Substitutions in a nanobody against an OmpA family protein

The surface this nanobody covers, on an OmpA family protein from Rhodocyclales, is formed by a loop, nearby helices and part of a strand. It mixes hydrophobic side chains with acidic and basic ones.

Target sequence: MKLVQRCGIAATVLLLAACGQAPVRTTGQADAVSPVAQEEKALPPVADKPSEAQIMAQVNLDNSVFFPAGGTELDAASLKRLAALAERLKAMEEGIVTLHGYTDHLGSPSYNLAIAEQRVNAVATALRRNGIAATQIRRNAVGSERVPAACRSVQCRRLMRRVELVFGE

Starting nanobody: QLQLVETGGGLVKPGGSLRLSCVVSGFSIDDYGMAWVRQAPGKELEWVSSILEYIGASYYEDSVKGRFTISTDNAKNTLYLQMSSLKPEDTAVYYCARNVSFRLNYYYWGQGTQVTVSS

Co-folded model of the target and the binder:
């Protein structure tokens, strides 16, 4: 849900979209005005039994780093992305980040929780090496507890194996 | 400054091929999800394809699988859509965008490039 308020008739209220991701002017060289859809359709309400497509759509691609099955180490691409995310966090006044560690549903719940913890710890270490203080980092190893059974394809499971960074208090 | 510029559209016969390009400046495309979306006249935006270069994964809408290929050239910071076996229903304005939520939410759009498939 992008916006929780609607533009009422009191148009003098400059309650900007809650989402600070107002359409960024993407026109480069030409002064082309791109009335682009910054957002498309809002995500449907979470169904009691969400489809695989709905599950995949909930993943924040910008704020996640991904892992192979059973993997807990960060590759060079992930470290590069975490350095950029750390710079974003440093730019935030009093920035806090919460790390949510997930796995796919394969394996036992206790094994998956252990993997999620290791993933979160690796990301926290990488953020620390990029100048983020320990007091700015909160950890939440979820494992597979919240992974819907409908996520059965290799493609869907690949998106579940991640640490997702949530910025803010 | 952040900029996405699509090129490569045009008029093509059914069964033909086109390659769309999207030159990106302001961020590295291998660090983010990138997508092609399209809009046919009078229709809503439709997701076509996404690439997550940082995990080596590509995803396609069912109607374009086997006909379209998404790719990148990281040295040129350029996203491509190779389209083959084009059909009249592929006629649309094609946009590249940074893909924030898989298939649904996007940041930073180009101006679009028109693809017309017609006899």
């Amino acid at each position: 849900m992008k916006l929780v308020q609607r533009c009422g008739i009191a148009a003098t209220v400059l309650l900007l979209a809650a989402c600070g991701q107002a359409p960024v002017r993407t026109t480069g060289q030409a002064d082309a005005v791109s009335p682009v859809a910054q957002e498309e359709k809002a995500l449907p309400p979470v169904a009691d039994k969400p489809s695989e497509a709905q599950i995949m759509a909930q993943v924040n691609l910008d704020n996640s780093v991904f892992f192979p099955a059973g993997g807990t180490e960060l590759d060079a691409a992930s470290l590069k992305r975490l350095a950029a995310l750390a710079e974003r966090l440093k730019a935030m006044e009093e920035g806090i980040v919460t790390l949510h560690g997930y796995t796919d549903h394969l394996g036992s719940p206790s094994y998956n929780l252990a993997i999620a913890e290791q993933r979160v710890n690796a990301v926290a270490t990488a953020l620390r090496r990029n100048g983020i203080a320990a007091t700015q980092i909160r950890r939440n190893a979820v494992g597979s507890e919240r992974v819907p059974a409908a996520c059965r394809s290799v493609q869907c499971r690949r998106l579940m194996r991640r640490v997702e960074l949530v910025f803010g208090e | 400054q952040l900029q996405l510029v699509e090129t490569g559209g045009g008029l093509v016969k059914p069964g033909g091929s086109l390659r769309l390009s999207c030159v990106v400046s302001g961020f590295s495309i291998d660090d983010y999800g990138m997508a092609w979306v399209r809009q046919a006249p009078g229709k809503e935006l439709e997701w076509v394809s996404s690439i997550l270069e940082y995990i080596g994964a590509s995803y396609y809408e069912d109607s374009v699988k086997g006909r379209f290929t998404i790719s990148t050239d990281n040295a040129k910071n350029t996203l491509y859509l190779q389209m083959s076996s084009l059909k009249p229903e592929d006629t649309a304005v094609y946009y590249c965008a940074r893909n924030v939520s898989f298939r649904l939410n996007y940041y930073y759009w180009g101006q679009g490039t028109q693809v017309t498939v017609s006899s």

Residues are numbered sequentially along each chain, without an antibody numbering scheme. Every structure here, and every gain, loss or lack of change, is computed rather than measured.

Of the nanobody's binding loops, CDR1 meets target Lys80 and Arg81, CDR2 spans target Leu61, Phe66 and Arg158, and CDR3 lies along the target from Met56 to Asp62. Each mutant is compared with the parent, the best design so far, and its substitutions are kept only if it ranks higher.

G33A in CDR1 with Y54F in CDR2 is predicted to be tolerated, with no gain. Phe54 keeps the tyrosine's contacts with target Phe66 and Arg81 but, lacking the hydroxyl, loses its hydrogen bond to the target's Leu61 backbone. The pose shifts, and Ala33 reaches Leu61 where glycine had no steady contact, possibly offsetting that loss.

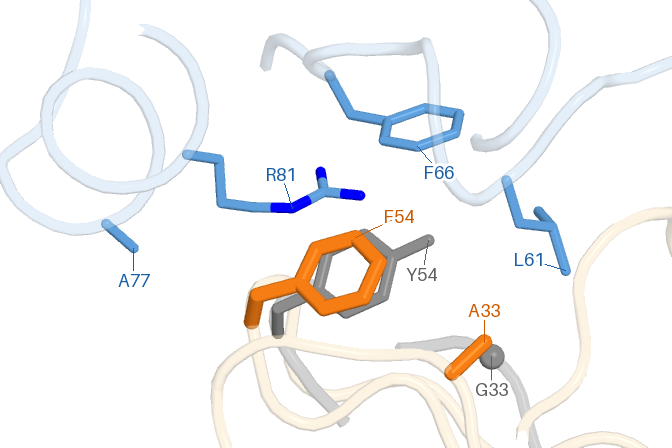
Y54F and G33A near target Leu61, Phe66 and Arg81, with old side chains gray, new ones orange and target residues blue. Throughout, dashed lines are the polar contacts of just the one model drawn; the text follows the consensus of the predictions, so the two can differ.

R98N with R103I, both in CDR3, ranks far lower. In the parent, Arg98 forms a salt bridge with target Asp62, while Arg103 only grazes target Ala53. The mutant cannot be placed reliably. Losing the charge pair is a plausible cause, though the substitutions are not tested separately.

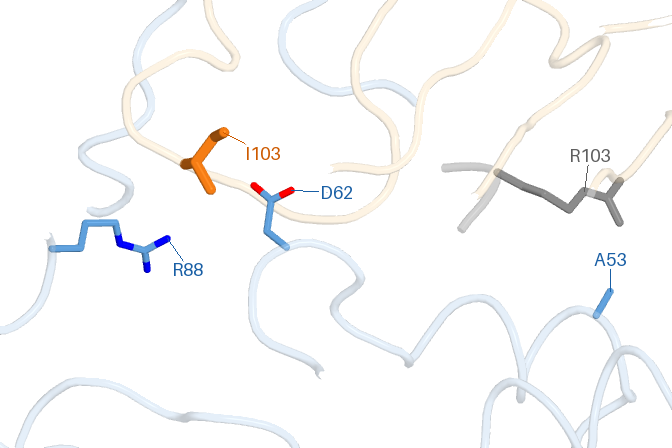
R103I overlaid on the parent's pose, with target Ala53, Asp62 and Arg88.

Combining Y54S and Y59F in CDR2 is predicted to be very damaging. Serine removes the ring lying against target Phe66 and Arg81, while phenylalanine strips the hydroxyl from a side chain touching target Met56 and Gln155. The first is the larger chemical change, but no dependable pose emerges to show which matters more.

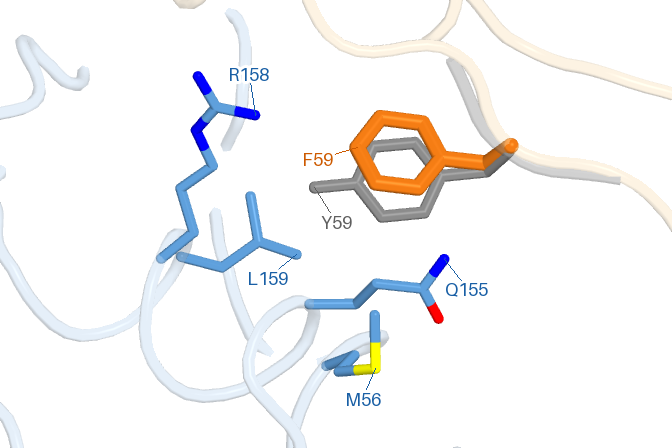
Y59F overlaid on the parent's pose, with target Met56, Gln155, Arg158 and Leu159.

With N99W and F102V in CDR3, predicted affinity is much lower. Both original residues touch target Leu61, and Phe102 also reaches target Met56 and Leu159. Tryptophan may crowd this hydrophobic patch, or valine may cover it poorly; the mutant's placement is too uncertain to tell.

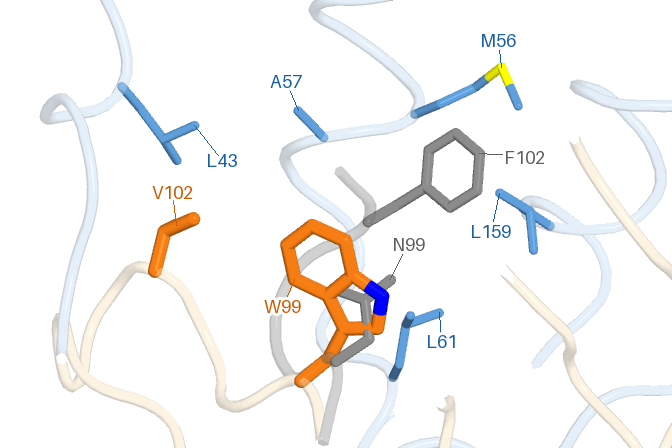
N99W and F102V overlaid on the parent's pose, with target Met56, Leu61 and Leu159.

Y54T with Y107R ranks worse. Threonine cannot supply the broad ring that Tyr54 presents to target Phe66 and Arg81. Tyr107, in CDR3, only brushes target Asp62, and although arginine could in principle pair with that acid, the mutant finds no convincing pose.

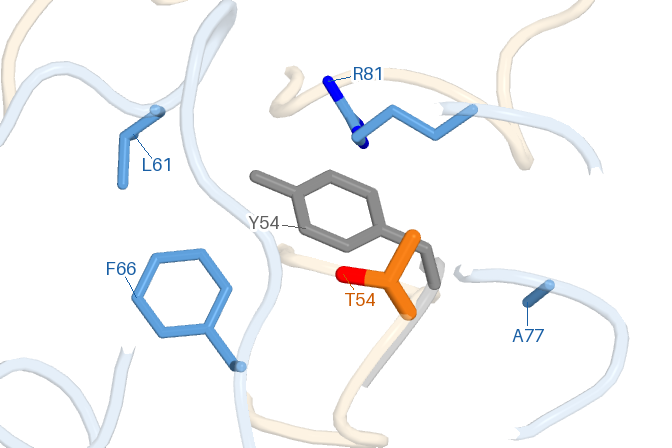
Y54T with target Leu61, Phe66 and Arg81.

The modelled interface deteriorates with Y54F and Y107D. The pose is uncertain, but Y54F was tolerated alongside G33A, so suspicion falls on Asp107, whose negative charge may be unwelcome near target Asp62.

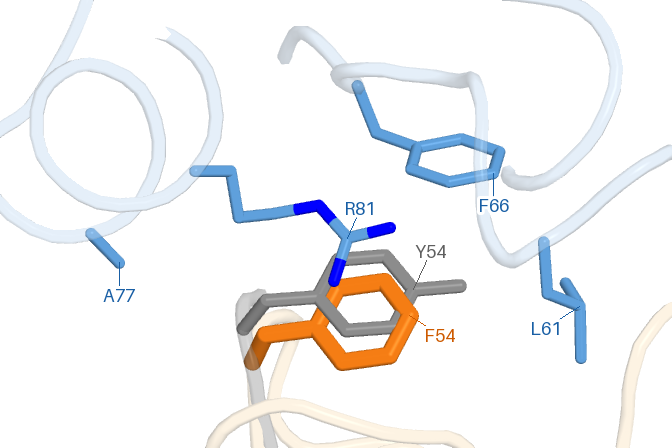
Y54F with target Leu61, Phe66, Ala77 and Arg81.

F102E with Y107T ranks far worse. Glutamate puts a charge where Phe102 meets target Met56, Leu61 and Leu159, and burying an unpaired charge is usually costly. Threonine also removes the ring near target Asp62. Without a trustworthy pose, either could contribute.

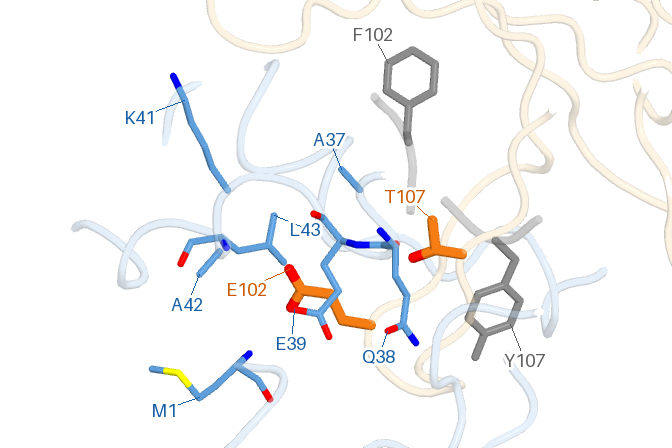
F102E and Y107T overlaid on the parent's pose, with target Ala37, Gln38, Glu39 and Leu43.

Predicted affinity is lower for F102L with Y107D. Leucine keeps position 102 hydrophobic, as would suit target Met56, yet the mutant has no well-defined placement. Asp107 now appears in two lower-ranking mutants, consistent with repulsion from target Asp62.

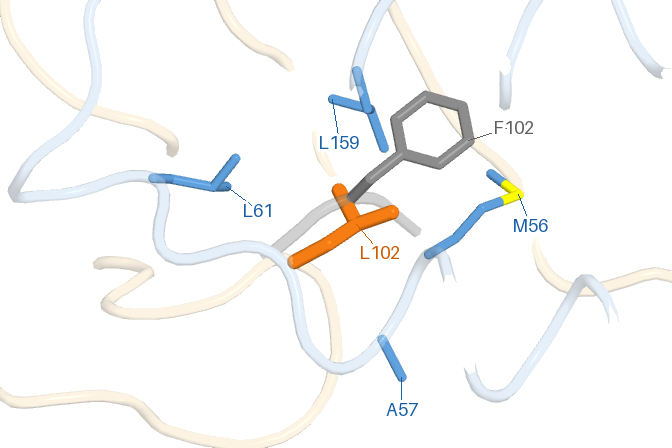
F102L with target Met56, Ala57, Leu61 and Leu159.

F102L with L104V ranks higher, and this mutant becomes the parent. Leu102 keeps target Met56 but gives up Leu61 and Leu159, while Val104, also in CDR3, keeps target Ala57 but gives up Glu40 and Leu43. Nanobody Arg103 now rests against target Ala53, whereas Asp31 and Asn99 lose their packing with target Lys80 and Leu61, respectively. Smaller side chains may seat the loop better against the helix, but the contacts alone do not explain the gain.

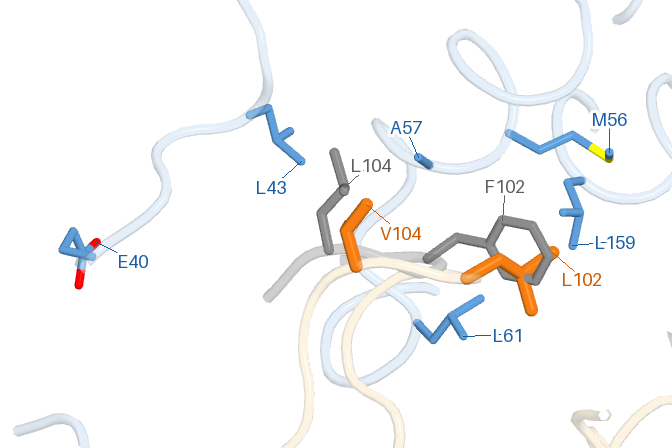
F102L and L104V with target Leu43, Met56, Ala57 and Leu61.

Y59T with Y107M is predicted to be severely damaging. In the new parent, Tyr59 lies against target Met56, Gln155 and Leu159 and hydrogen-bonds to the Gln155 backbone, while Tyr107 still just skims target Asp62. The mutant's pose is unresolved, but threonine is probably too short to do the job of Tyr59.

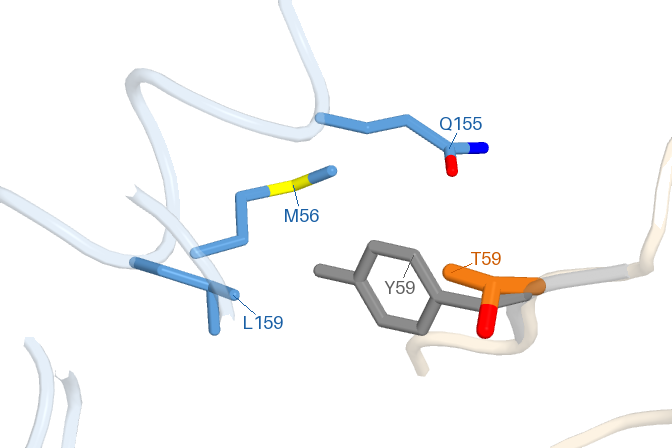
Y59T overlaid on the parent's pose, with target Met56, Gln155 and Leu159.

S58Q in CDR2 with V100I in CDR3 ranks about level with the parent. Position 58 stays at the fringe of target Gln155. In a shifted pose, Ile100 loses valine's contact with target Asp62 but keeps the hydrogen bond with target Leu61. That bond joins two backbones, so it can survive a change of side chain.

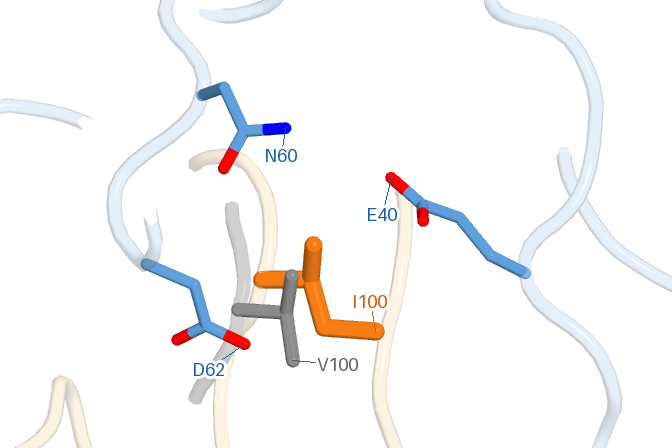
V100I with target Glu40, Asn60 and Asp62.

With Y54W and V100Q, the modelled interface deteriorates sharply. Trp54 still meets target Phe66 and Arg81 but loses the hydrogen bond to Leu61, while Gln100 retains valine's contacts. As the pose shifts, nanobody Ser101 bonds to the target's Val59 backbone, Val104 moves from target Ala57 to Leu43, and Arg98 loses its salt bridge with target Asp62. The larger side chains may displace the nanobody enough to break that pair.

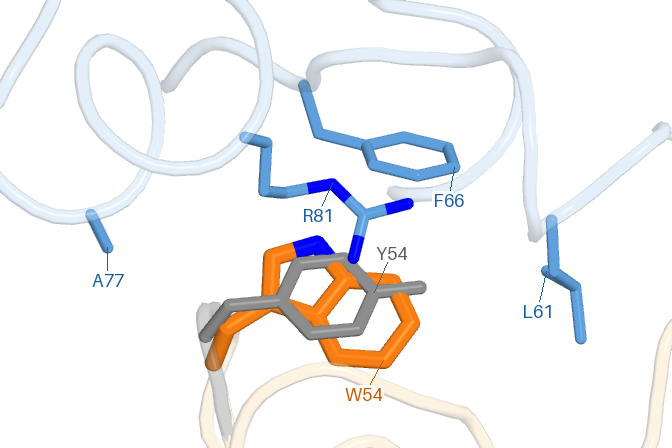
Y54W with target Leu61, Phe66 and Arg81.

G56S in CDR2 with Y107W leaves predicted affinity about the same, so neither is kept. Ser56 makes a backbone hydrogen bond to target Arg158, which glycine hardly reached, and Trp107 finds target Ala37. In the shifted pose, nanobody Asp31 regains packing with target Lys80, Asn105 bonds to the target's Lys41 backbone, and Val104 trades target Ala57 for Leu43. Added contacts need not raise a design's rank.

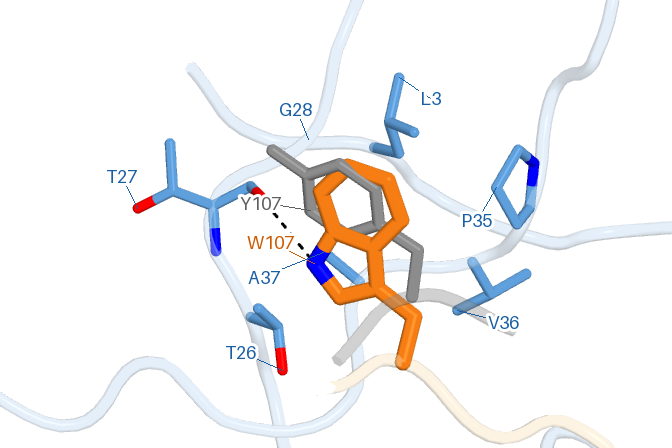
Y107W with the parent overlaid on the new pose, near target Pro35, Val36 and Ala37.

The mutant carrying I55E and V100R ranks far lower. The parent's Ile55 sits against target Phe66 and Arg158, with a backbone hydrogen bond to the latter, and its Val100 lies beside target Asp62. The new charges look complementary, yet no reliable pose results. These sites may need compact nonpolar packing more than an opposite charge.

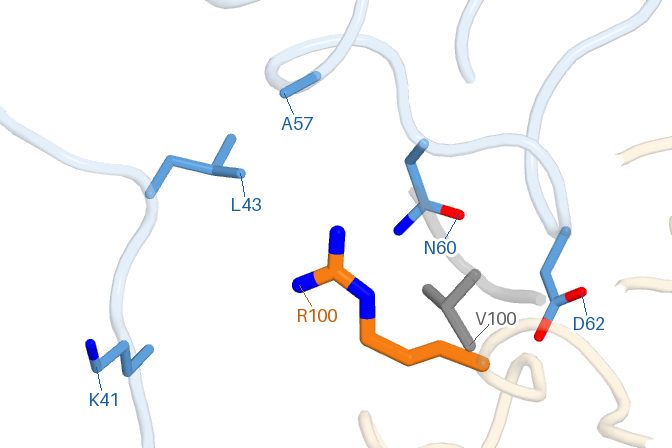
V100R overlaid on the parent's pose, with target Ala57, Asn60 and Asp62.

Y54F with S101R is predicted to be advantageous, and both pass into the parent. Ser101 had only glancing contact with target Ala57, Val59 and Leu61, whereas the longer Arg101 lies against target Leu43 and Asn60 and hydrogen-bonds to the Gln58 backbone. Phe54 again loses the bond to target Leu61 while holding Phe66 and Arg81. The pose shifts, and nanobody Asp31 recovers its packing with target Lys80. Since Y54F brought no gain in its earlier pairings, arginine is the likelier source.

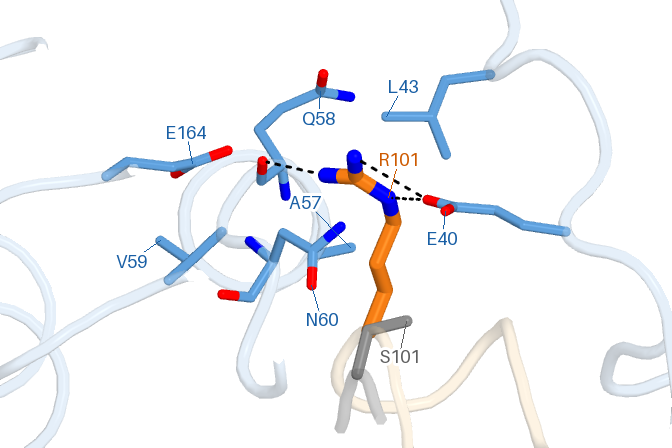
S101R with target Leu43, Gln58 and Asn60.

For F54D with R103F, predicted affinity is far lower. Aspartate removes the ring from target Phe66 and Arg81, and phenylalanine replaces the arginine resting on target Ala53. The mutant cannot be positioned with confidence, but the result fits the earlier losses when position 54 lacked a ring.

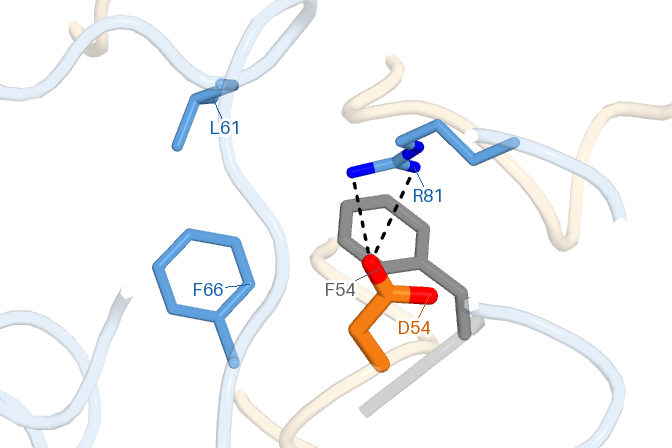
F54D with target Leu61, Phe66 and Arg81.

The best design carries Y54F, S101R, F102L and L104V. It ranks far better than the start, and its predicted interface is moderately confident.

Final nanobody: QLQLVETGGGLVKPGGSLRLSCVVSGFSIDDYGMAWVRQAPGKELEWVSSILEFIGASYYEDSVKGRFTISTDNAKNTLYLQMSSLKPEDTAVYYCARNVRLRVNYYYWGQGTQVTVSS

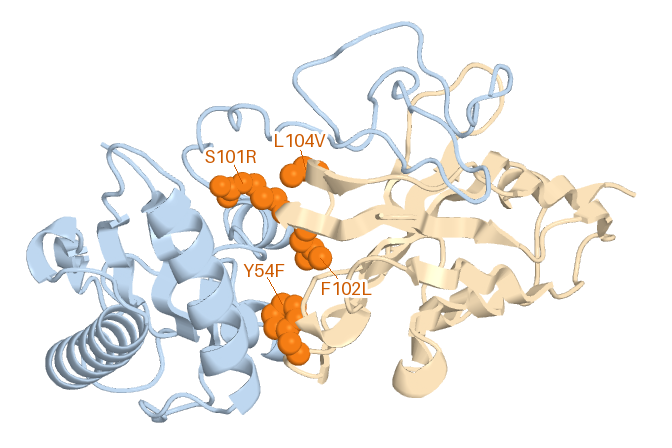
The final complex, with the target pale blue, the nanobody pale orange and the side chains changed from the start as orange spheres.

The predictions favor a binder whose CDR2 offers this target nonpolar surface: Leu52 against target Leu61, phenylalanine or tyrosine at 54 against target Phe66 and Arg81, Ile55 against target Phe66 and Arg158, and Tyr59 across target Met56, Gln155 and Leu159. They also favor keeping the salt bridges from Asp31 to target Lys80 and from Arg98 to target Asp62, though Asp31 is never varied. In CDR3 they prefer valine or isoleucine at 100, its backbone paired with target Leu61, a long arginine at 101, and the modest aliphatic pair Leu102 and Val104 on target Met56 and Ala57.

They disfavor small polar residues at 54 or 59, loss of the charge at 98, acids at 55, 102 or 107, tryptophan at 54 or 99, long polar residues at 100, and hydrophobic replacements for Arg103. Because every mutant carries two substitutions, each of these single-position preferences remains an inference.